Designing a nanobody against cysteine desulfurase

The target, cysteine desulfurase (possibly one domain of it): MEFTKTVQISGDKDKYTISPEIKKYALLDLGFEQTNRGNFEYLGSLDTDNPFKPVARLRILINSDLDGFKMETLSGNGLRKINIFNHQRAAEFIQQYHYILDEMVARQIFTK

The starting nanobody: QLQLQESGPGLVKPSETLSLTCTVSGGSISSALDYWSWIRQPPGKGLEWIGHIIVRGSTHYNPSLKNRVTISVDTSKNQFSLKLSSVTAADTAVYYCARIRMPSLSKASRGQGTLVTVSS

A model of the two together, with the target as the first chain:
Amino acid sequence: MEFTKTVQISGDKDKYTISPEIKKYALLDLGFEQTNRGNFEYLGSLDTDNPFKPVARLRILINSDLDGFKMETLSGNGLRKINIFNHQRAAEFIQQYHYILDEMVARQIFTK
Amino acid sequence: QLQLQESGPGLVKPSETLSLTCTVSGGSISSALDYWSWIRQPPGKGLEWIGHIIVRGSTHYNPSLKNRVTISVDTSKNQFSLKLSSVTAADTAVYYCARIRMPSLSKASRGQGTLVTVSS
């Protein structure tokens, strides 16, 4: 999967675009970690019941130039893509997914 | 730098309510990304998750404690709190507040802990 400026995951009605105001310090404050290649990775839980053993995770990888990203929803162990919009706990996972993305929009990481 | 500090009585009588407050400094409790959490460690045992609150959303509790636990937030004071009702000696533990953003306790930001003893 290649870095793109705009991402819409399967089932989501919202699209997210890298903000022109994106800043490294905001990424780090939000819990992104810089990878060995200089990209920025967010790996968080979509499972509000038990954050230590989540059933689902959100992964966001932003490139080092801050002009493209990848986004996917994963199983709890992070090894498989899952569709949170077609899941028996979808309502919970979608709500947390939107909370996280809304915070990133508010912090000018993305626009929607 | 984010810092968390537990406060509250260190001694609680059986059948009463344990009440603790966590004061957060160096960061805002209003973030939607964080699980503002209470954890405890009974003497000689491992860590037990009590529950958490997500400021824009919901509270979630350990099912074994669910009927006795309330977690709340006061954003104006940058604090969140724990109430555990009907305590017994089994509730004696070191209690920690924590900000959990990653699915590992070793990566959580947490306070130093406060011992709460339940005793007549």
């Amino acid at each position: 999967m290649e870095f793109t400026k705009t991402v819409q995951i399967s089932g989501d009605k919202d699209k997210y675009t890298i903000s022109p105001e994106i800043k490294k310090y905001a990424l780090l404050d939000l819990g992104f970690e810089q990878t060995n290649r200089g990209n920025f990775e967010y790996l968080g839980s979509l499972d509000t019941d038990n954050p230590f053993k989540p059933v689902a995770r959100l992964r966001i990888l932003i490139n080092s130039d801050l002009d493209g990203f990848k986004m996917e929803t994963l199983s709890g162990n992070g090894l498989r893509k899952i569709n949170i919009f077609n899941h028996q706990r979808a309502a919970e996972f979608i709500q947390q997914y939107h909370y996280i993305l809304d915070e990133m929009v508010a912090r000018q990481i993305f626009t929607k | 730098q984010l810092q968390l500090q537990e406060s509250g009585p260190g001694l609680v009588k059986p059948s009463e309510t344990l009440s603790l407050t966590c004061t957060v400094s160096g960061g805002s409790i209003s973030s939607a990304l964080d699980y503002w959490s209470w954890i405890r460690q009974p003497p000689g045992k491992g860590l037990e998750w009590i529950g958490h609150i997500i400021v824009r959303g919901s509270t979630h509790y350990n099912p074994s404690l669910k009927n006795r636990v309330t977690i709340s937030v006061d954003t104006s004071k940058n604090q969140f709190s724990l109430k555990l009702s009907s305590v017994t000696a089994a509730d004696t533990a070191v209690y920690y507040c924590a900000r959990i953003r990653m699915p590992s306790l070793s990566k959580a930001s947490r306070g130093q802990g406060t011992l709460v003893t339940v005793s007549s």

The site consisted of target helices carrying D29, L30, Y99, I100 and E103, neighboring strands, and a loop from D47 to F52. At the start, binder A32, L33, R56 and R101 faced the helices, while binder Y35, W49, H52, I54, H60, I100 and L105 gathered around the loop. Numbering is sequential along each chain and follows no antibody scheme. All structures and outcomes here were computed, and none was measured in an experiment.

Carrying A32->H/I100->F/L105->F, the first candidate was predicted to be a weaker binder than the starting design. In CDR1, A32 had rested on target Y99, and in CDR3, I100 and L105 had both leaned on target F52. Three new rings may have crowded these surfaces, but the candidate could not be placed reliably on the target, and no single mutation could be blamed.

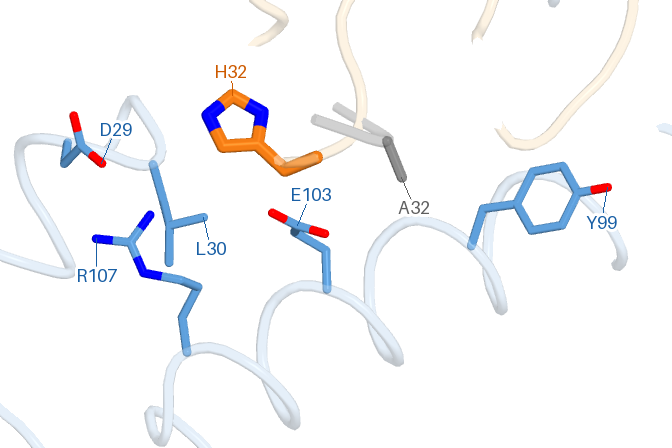
A32->H laid onto the earlier pose, with the old side chain gray, the new one orange, and target residues including L30, Y99 and E103 blue. Each close-up shows one of several predicted models, with close polar atoms joined by dashes; the discussion ignores those that don't recur across predictions.

When introduced into the starting design, P103->S greatly improved predicted binding. The CDR3 proline had lain against target P54 and R57. With serine, the pose shifted, and the residue sat against target G31 and Y42, hydrogen bonding to the G31 backbone. Binder Y35 gained a hydrogen bond to target S45, while binder M102 paired backbones with S45 and touched target Q96. Removing proline's rigid ring plausibly let CDR3 settle along the target strand. This candidate became the current lead.

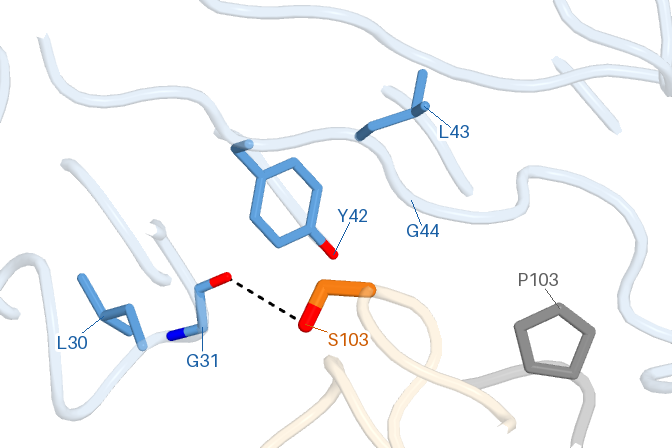
P103->S near target G31, Y42 and L43, with the old binder laid onto the new pose.

Engineered into the current lead, the R101->Y mutation sharply loosened modelled binding. The CDR3 arginine had hydrogen bonded to the backbone of target D29, whereas tyrosine found no lasting partner. Arginine's long, flexible side chain is well suited to reaching a backbone carbonyl, and new contacts elsewhere apparently did not make up for its loss.

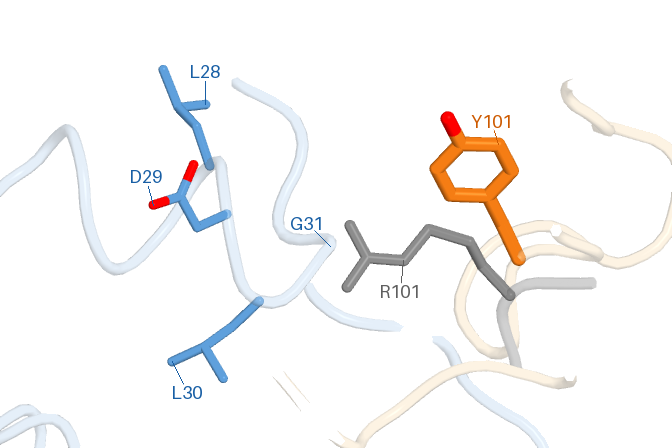
R101->Y beside target D29, L30 and G31.

With S30->P, the nanobody was expected to bind about as well as the current lead. S30 in CDR1 had only grazed target E103, and proline made no steady contact, which suggested a position peripheral to the interface. A salt bridge appeared between binder R56 and target D102 without evident benefit, and the mutation was not kept.

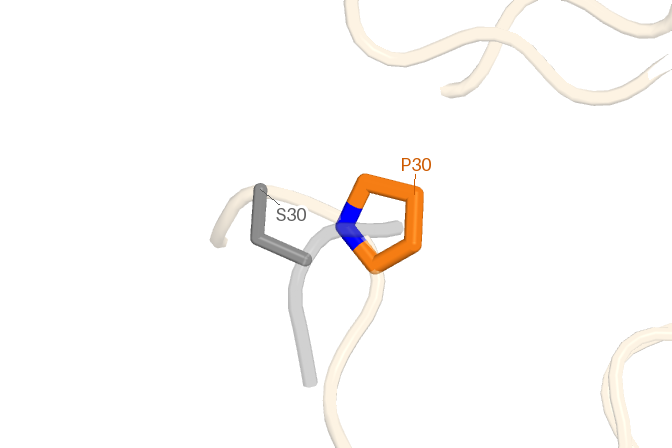
S30->P, with no target residue near enough to be drawn.

Introducing R101->I/L105->H severely impaired predicted binding. Binder L105 had merely brushed target P51 and F52, but R101 had held the backbone of target D29, which an isoleucine side chain cannot do. No trustworthy pose emerged, so the new contacts were unknown. The result was consistent with a need for R101, although histidine may have contributed.

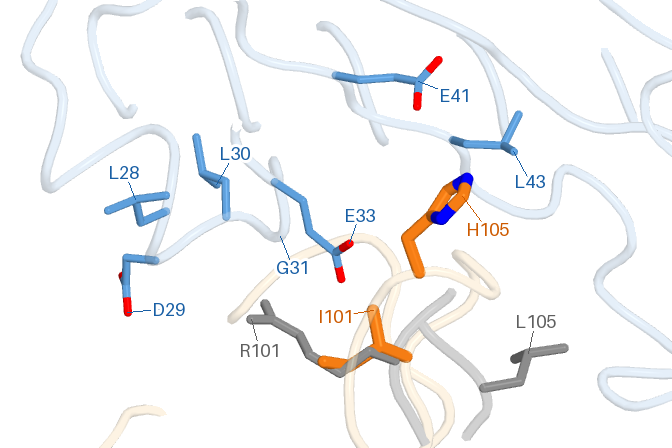
R101->I/L105->H laid onto the earlier pose, near target D29, E33 and L43.

Built into the current lead, Y35->N/I54->H loosened computed binding. Y35 in CDR1 had done two jobs, hydrogen bonding to target S45 and the D47 backbone while packing against T48 and P51. The shorter asparagine scarcely reached P51. In CDR2, histidine kept isoleucine's contact with target T48, so the missing tyrosine seemed the likelier cause, though the two were not tested separately.

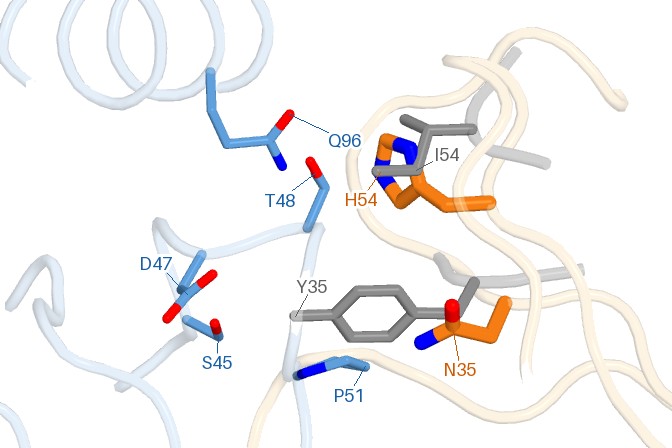
Y35->N/I54->H with target S45, D47, T48 and P51.

Carrying G57->R, the candidate was predicted to bind much like the current lead. The CDR2 glycine had hardly met target Y99, while arginine stretched along target Q95 and Y99 and hydrogen bonded to Q96. However, binder A32, R56 and H60 each lost a hydrogen bond, so gains and losses may have cancelled. The current lead stayed unchanged.

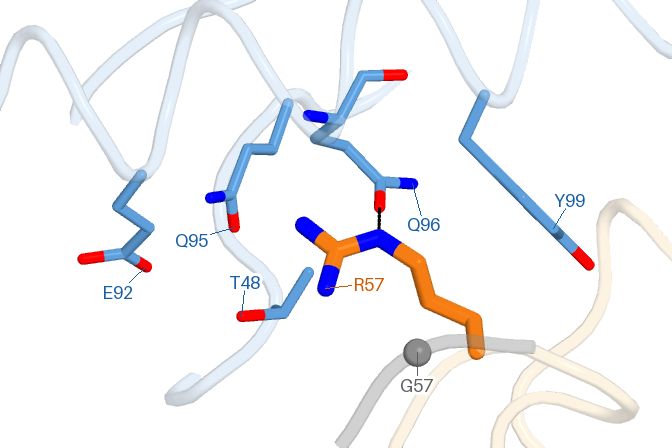
G57->R beside target Q95, Q96 and Y99.

When introduced into the nanobody, H60->N impaired modelled binding. This CDR2 histidine had touched and hydrogen bonded to both target T48 and D49. Asparagine engaged only D49, bonding to its backbone. The smaller side chain probably could not span both loop residues as the imidazole ring had.

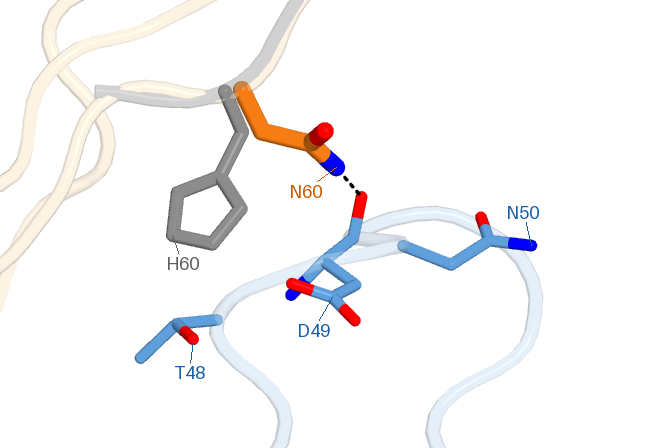
H60->N next to target T48, D49 and N50.

Engineered together, R56->I/G57->K/S103->G greatly loosened predicted binding. Binder I56 rested on target Y99 without the backbone hydrogen bond R56 had made, and K57 found no steady partner. Binder G103 left target G31 and Y42 for a faint touch on P51 and F52. The pose shifted, and binder M102 lost its pairing with target S45. Glycine may have left CDR3 too flexible, but its effect was not isolated.

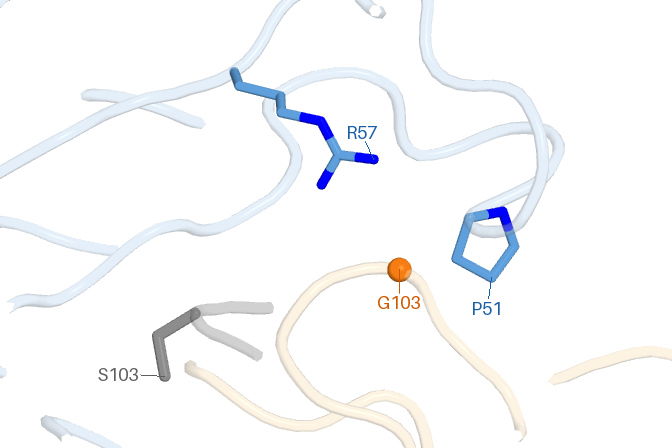
S103->G near target P51 and R57, with the old binder laid onto the new pose.

With H52->Q, the candidate was expected to be a weaker binder than the current lead. Glutamine reproduced both contacts of the CDR2 histidine, bonding to the target T48 backbone and lying against P51, so the local contacts did not explain the result. Binder Y35 lost its hold on target D47 and T48, hinting that the histidine ring helped position it.

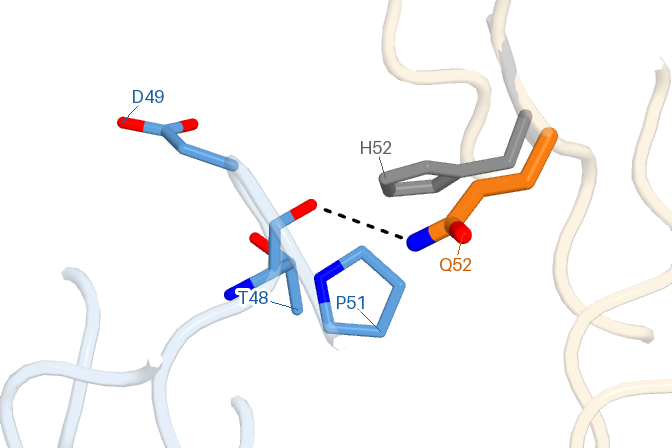
H52->Q with target T48, D49 and P51.

Introducing Y35->W/R56->W strongly impaired computed binding. Binder W35 covered target S45, D47, T48 and P51 but made neither of tyrosine's hydrogen bonds. Binder W56 packed against and hydrogen bonded to target Y99, replacing the backbone bond of R56. Added aromatic surface apparently could not substitute for the tyrosine hydroxyl, although either mutation could have been costly.

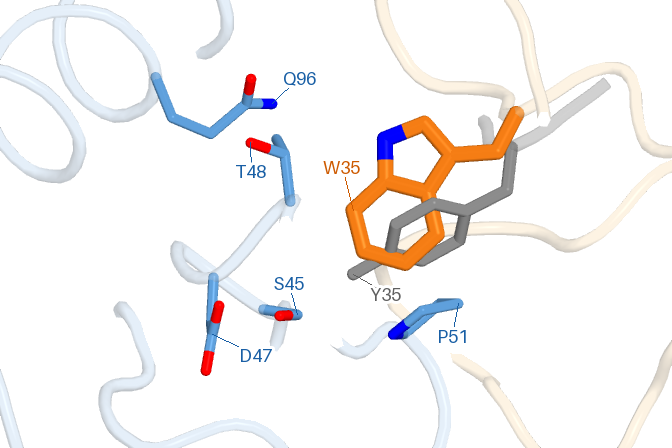
Y35->W among target S45, D47, T48 and P51.

Built into the current lead, Y35->W/M102->Y/S104->R loosened predicted binding by a wide margin. Tryptophan again packed against the target loop without hydrogen bonding. Binder Y102 lost methionine's backbone pairing with target S45 and its contact with Q96, only skimming L43. Binder position 104 had no steady contact before or after. Losing both hydrogen bonds to target S45 was a plausible cause.

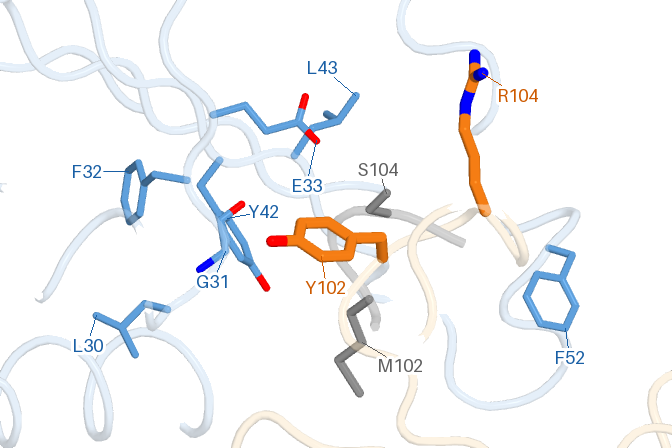
M102->Y/S104->R near target G31, E33, Y42 and L43.

Carrying A32->R, the nanobody was modelled as a weaker binder than the current lead. The alanine backbone had hydrogen bonded to target Q96. Arginine gave that up to lie on target Y99 and form a salt bridge with E103. Exposed salt bridges often repay little of the cost of ordering a long side chain, which may have been the case here.

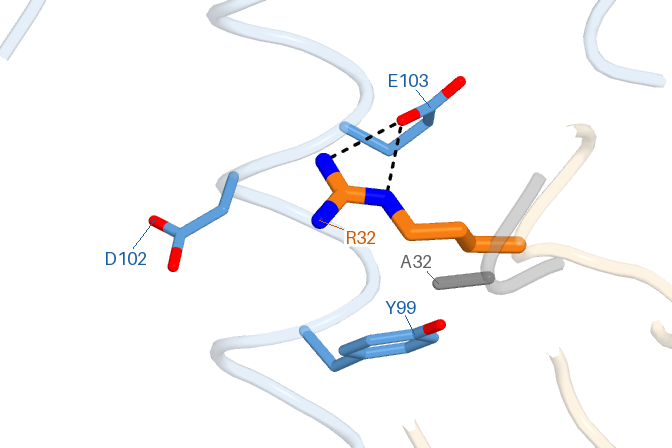
A32->R beside target Y99, D102 and E103.

When introduced together, M102->Q/L105->I greatly impaired predicted binding. Binder Q102 kept the backbone pairing with target S45, hydrogen bonded to Q96 and touched I100, while binder I105 moved to target E33. Yet binder Y35 lost both its hydrogen bonds, and A32 lost its bond to target Q96. These indirect losses may have outweighed the new contacts.

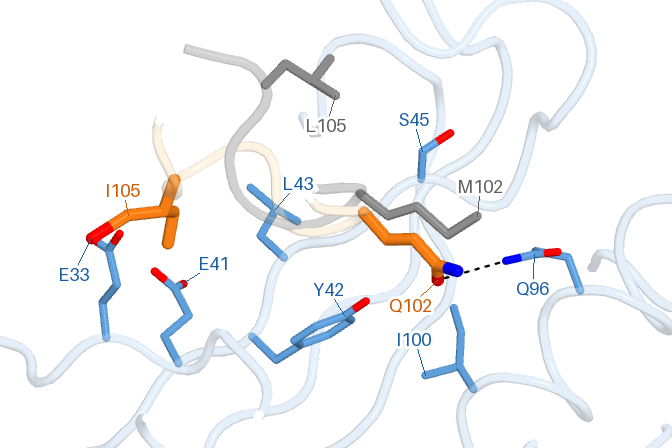
M102->Q/L105->I with target E33, S45, Q96 and I100.

Engineered into the current lead, V55->I/G57->R/L105->I tightened modelled binding. Where valine had made no steady contact, binder I55 formed a backbone hydrogen bond to target Y99. Binder R57 again lay along target Q95 and Y99 and bonded to Q96, and binder I105 turned a glancing contact with target F52 into real packing. G57->R alone had been neutral and L105->I had appeared in a much poorer candidate, so the gain probably came from V55->I or from the combination. All three were carried forward in the new lead.

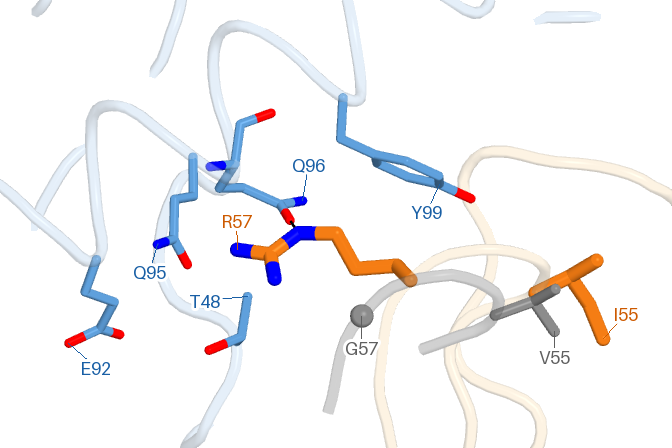
V55->I/G57->R near target Q95, Q96 and Y99.

With Y35->H/H52->L, the candidate was predicted to be a far weaker binder than this new lead. Binder H35 lost the hydrogen bonds to target S45 and D47 and only grazed T48 and Q96. Binder L52 stayed against target P51, but its nonpolar side chain could not bond to the T48 backbone. Removing three hydrogen bonds in and beside one loop probably accounted for the drop.

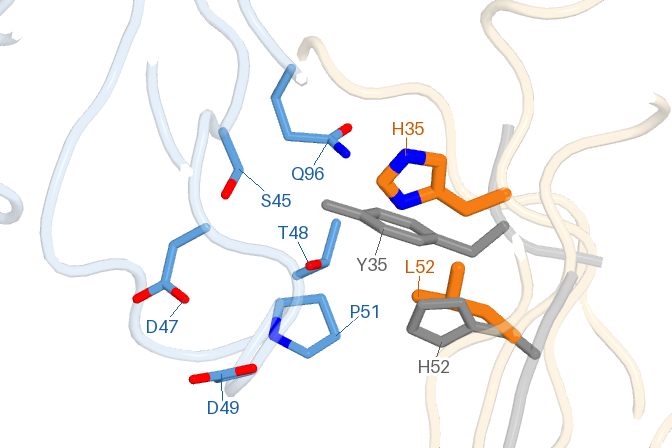
Y35->H/H52->L with target S45, D47, T48 and P51.

Introducing A32->G/M102->F into the current lead improved computed binding. Binder F102 retained the backbone pairing with target S45 and the packing on Q96 and Y99, and also reached target I100. Binder G32 gave up alanine's contact with target E103 and only brushed Y99. Elsewhere, binder R57 bonded to the target E92 backbone and binder K107 formed a salt bridge with target E33, while binder L33 and S103 each lost a hydrogen bond. The phenyl ring plausibly covered the hydrophobic helix face better, though its contribution was not separated from glycine's. Both mutations were kept.

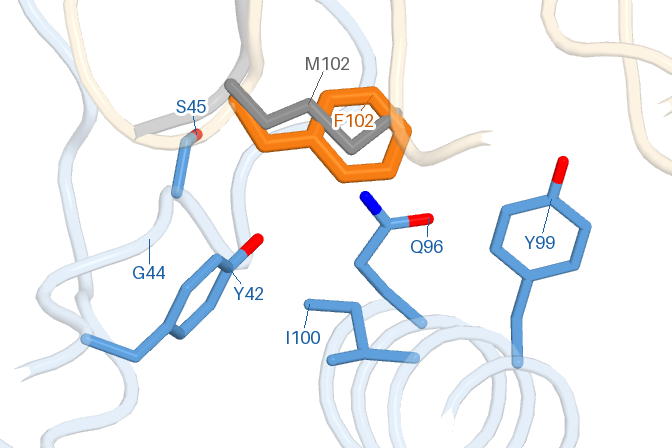
M102->F among target S45, Q96, Y99 and I100.

That candidate was the best overall. It carried A32->G/V55->I/G57->R/M102->F/P103->S/L105->I, had a confidently modelled interface, and was predicted to bind far better than the starting design.

Its sequence was: QLQLQESGPGLVKPSETLSLTCTVSGGSISSGLDYWSWIRQPPGKGLEWIGHIIIRRSTHYNPSLKNRVTISVDTSKNQFSLKLSSVTAADTAVYYCARIRFSSISKASRGQGTLVTVSS

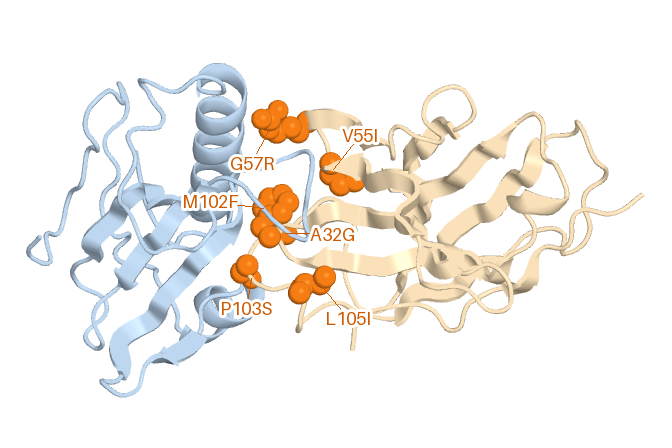
The final complex, with the target pale blue, the binder pale orange, and side chains that differ from the start as orange spheres.

At the target's D47 to F52 loop, the predictions favored rings that could both pack and hydrogen bond: binder Y35, H52 and H60. Every candidate that replaced one of them fared worse. Hydrophobic binder residues W49, I100 and I105 completed that side by covering target F52. In CDR3, the predictions favored R101 to reach the target D29 backbone, a small serine at 103 against target G31 and Y42, and a nonpolar residue at 102, phenylalanine in the best design, with its backbone paired to target S45.

Along the helix bearing target Y99, the favored design combined packing by binder L33, I54 and F102 with a backbone bond from I55 and polar contacts from R56 and R57. The predictions argued against bulky residues at binder position 32, proline or possibly glycine at 103, and replacement of R101. They also disfavored new contacts that came at the expense of the hydrogen bonds to target S45 and its adjoining loop.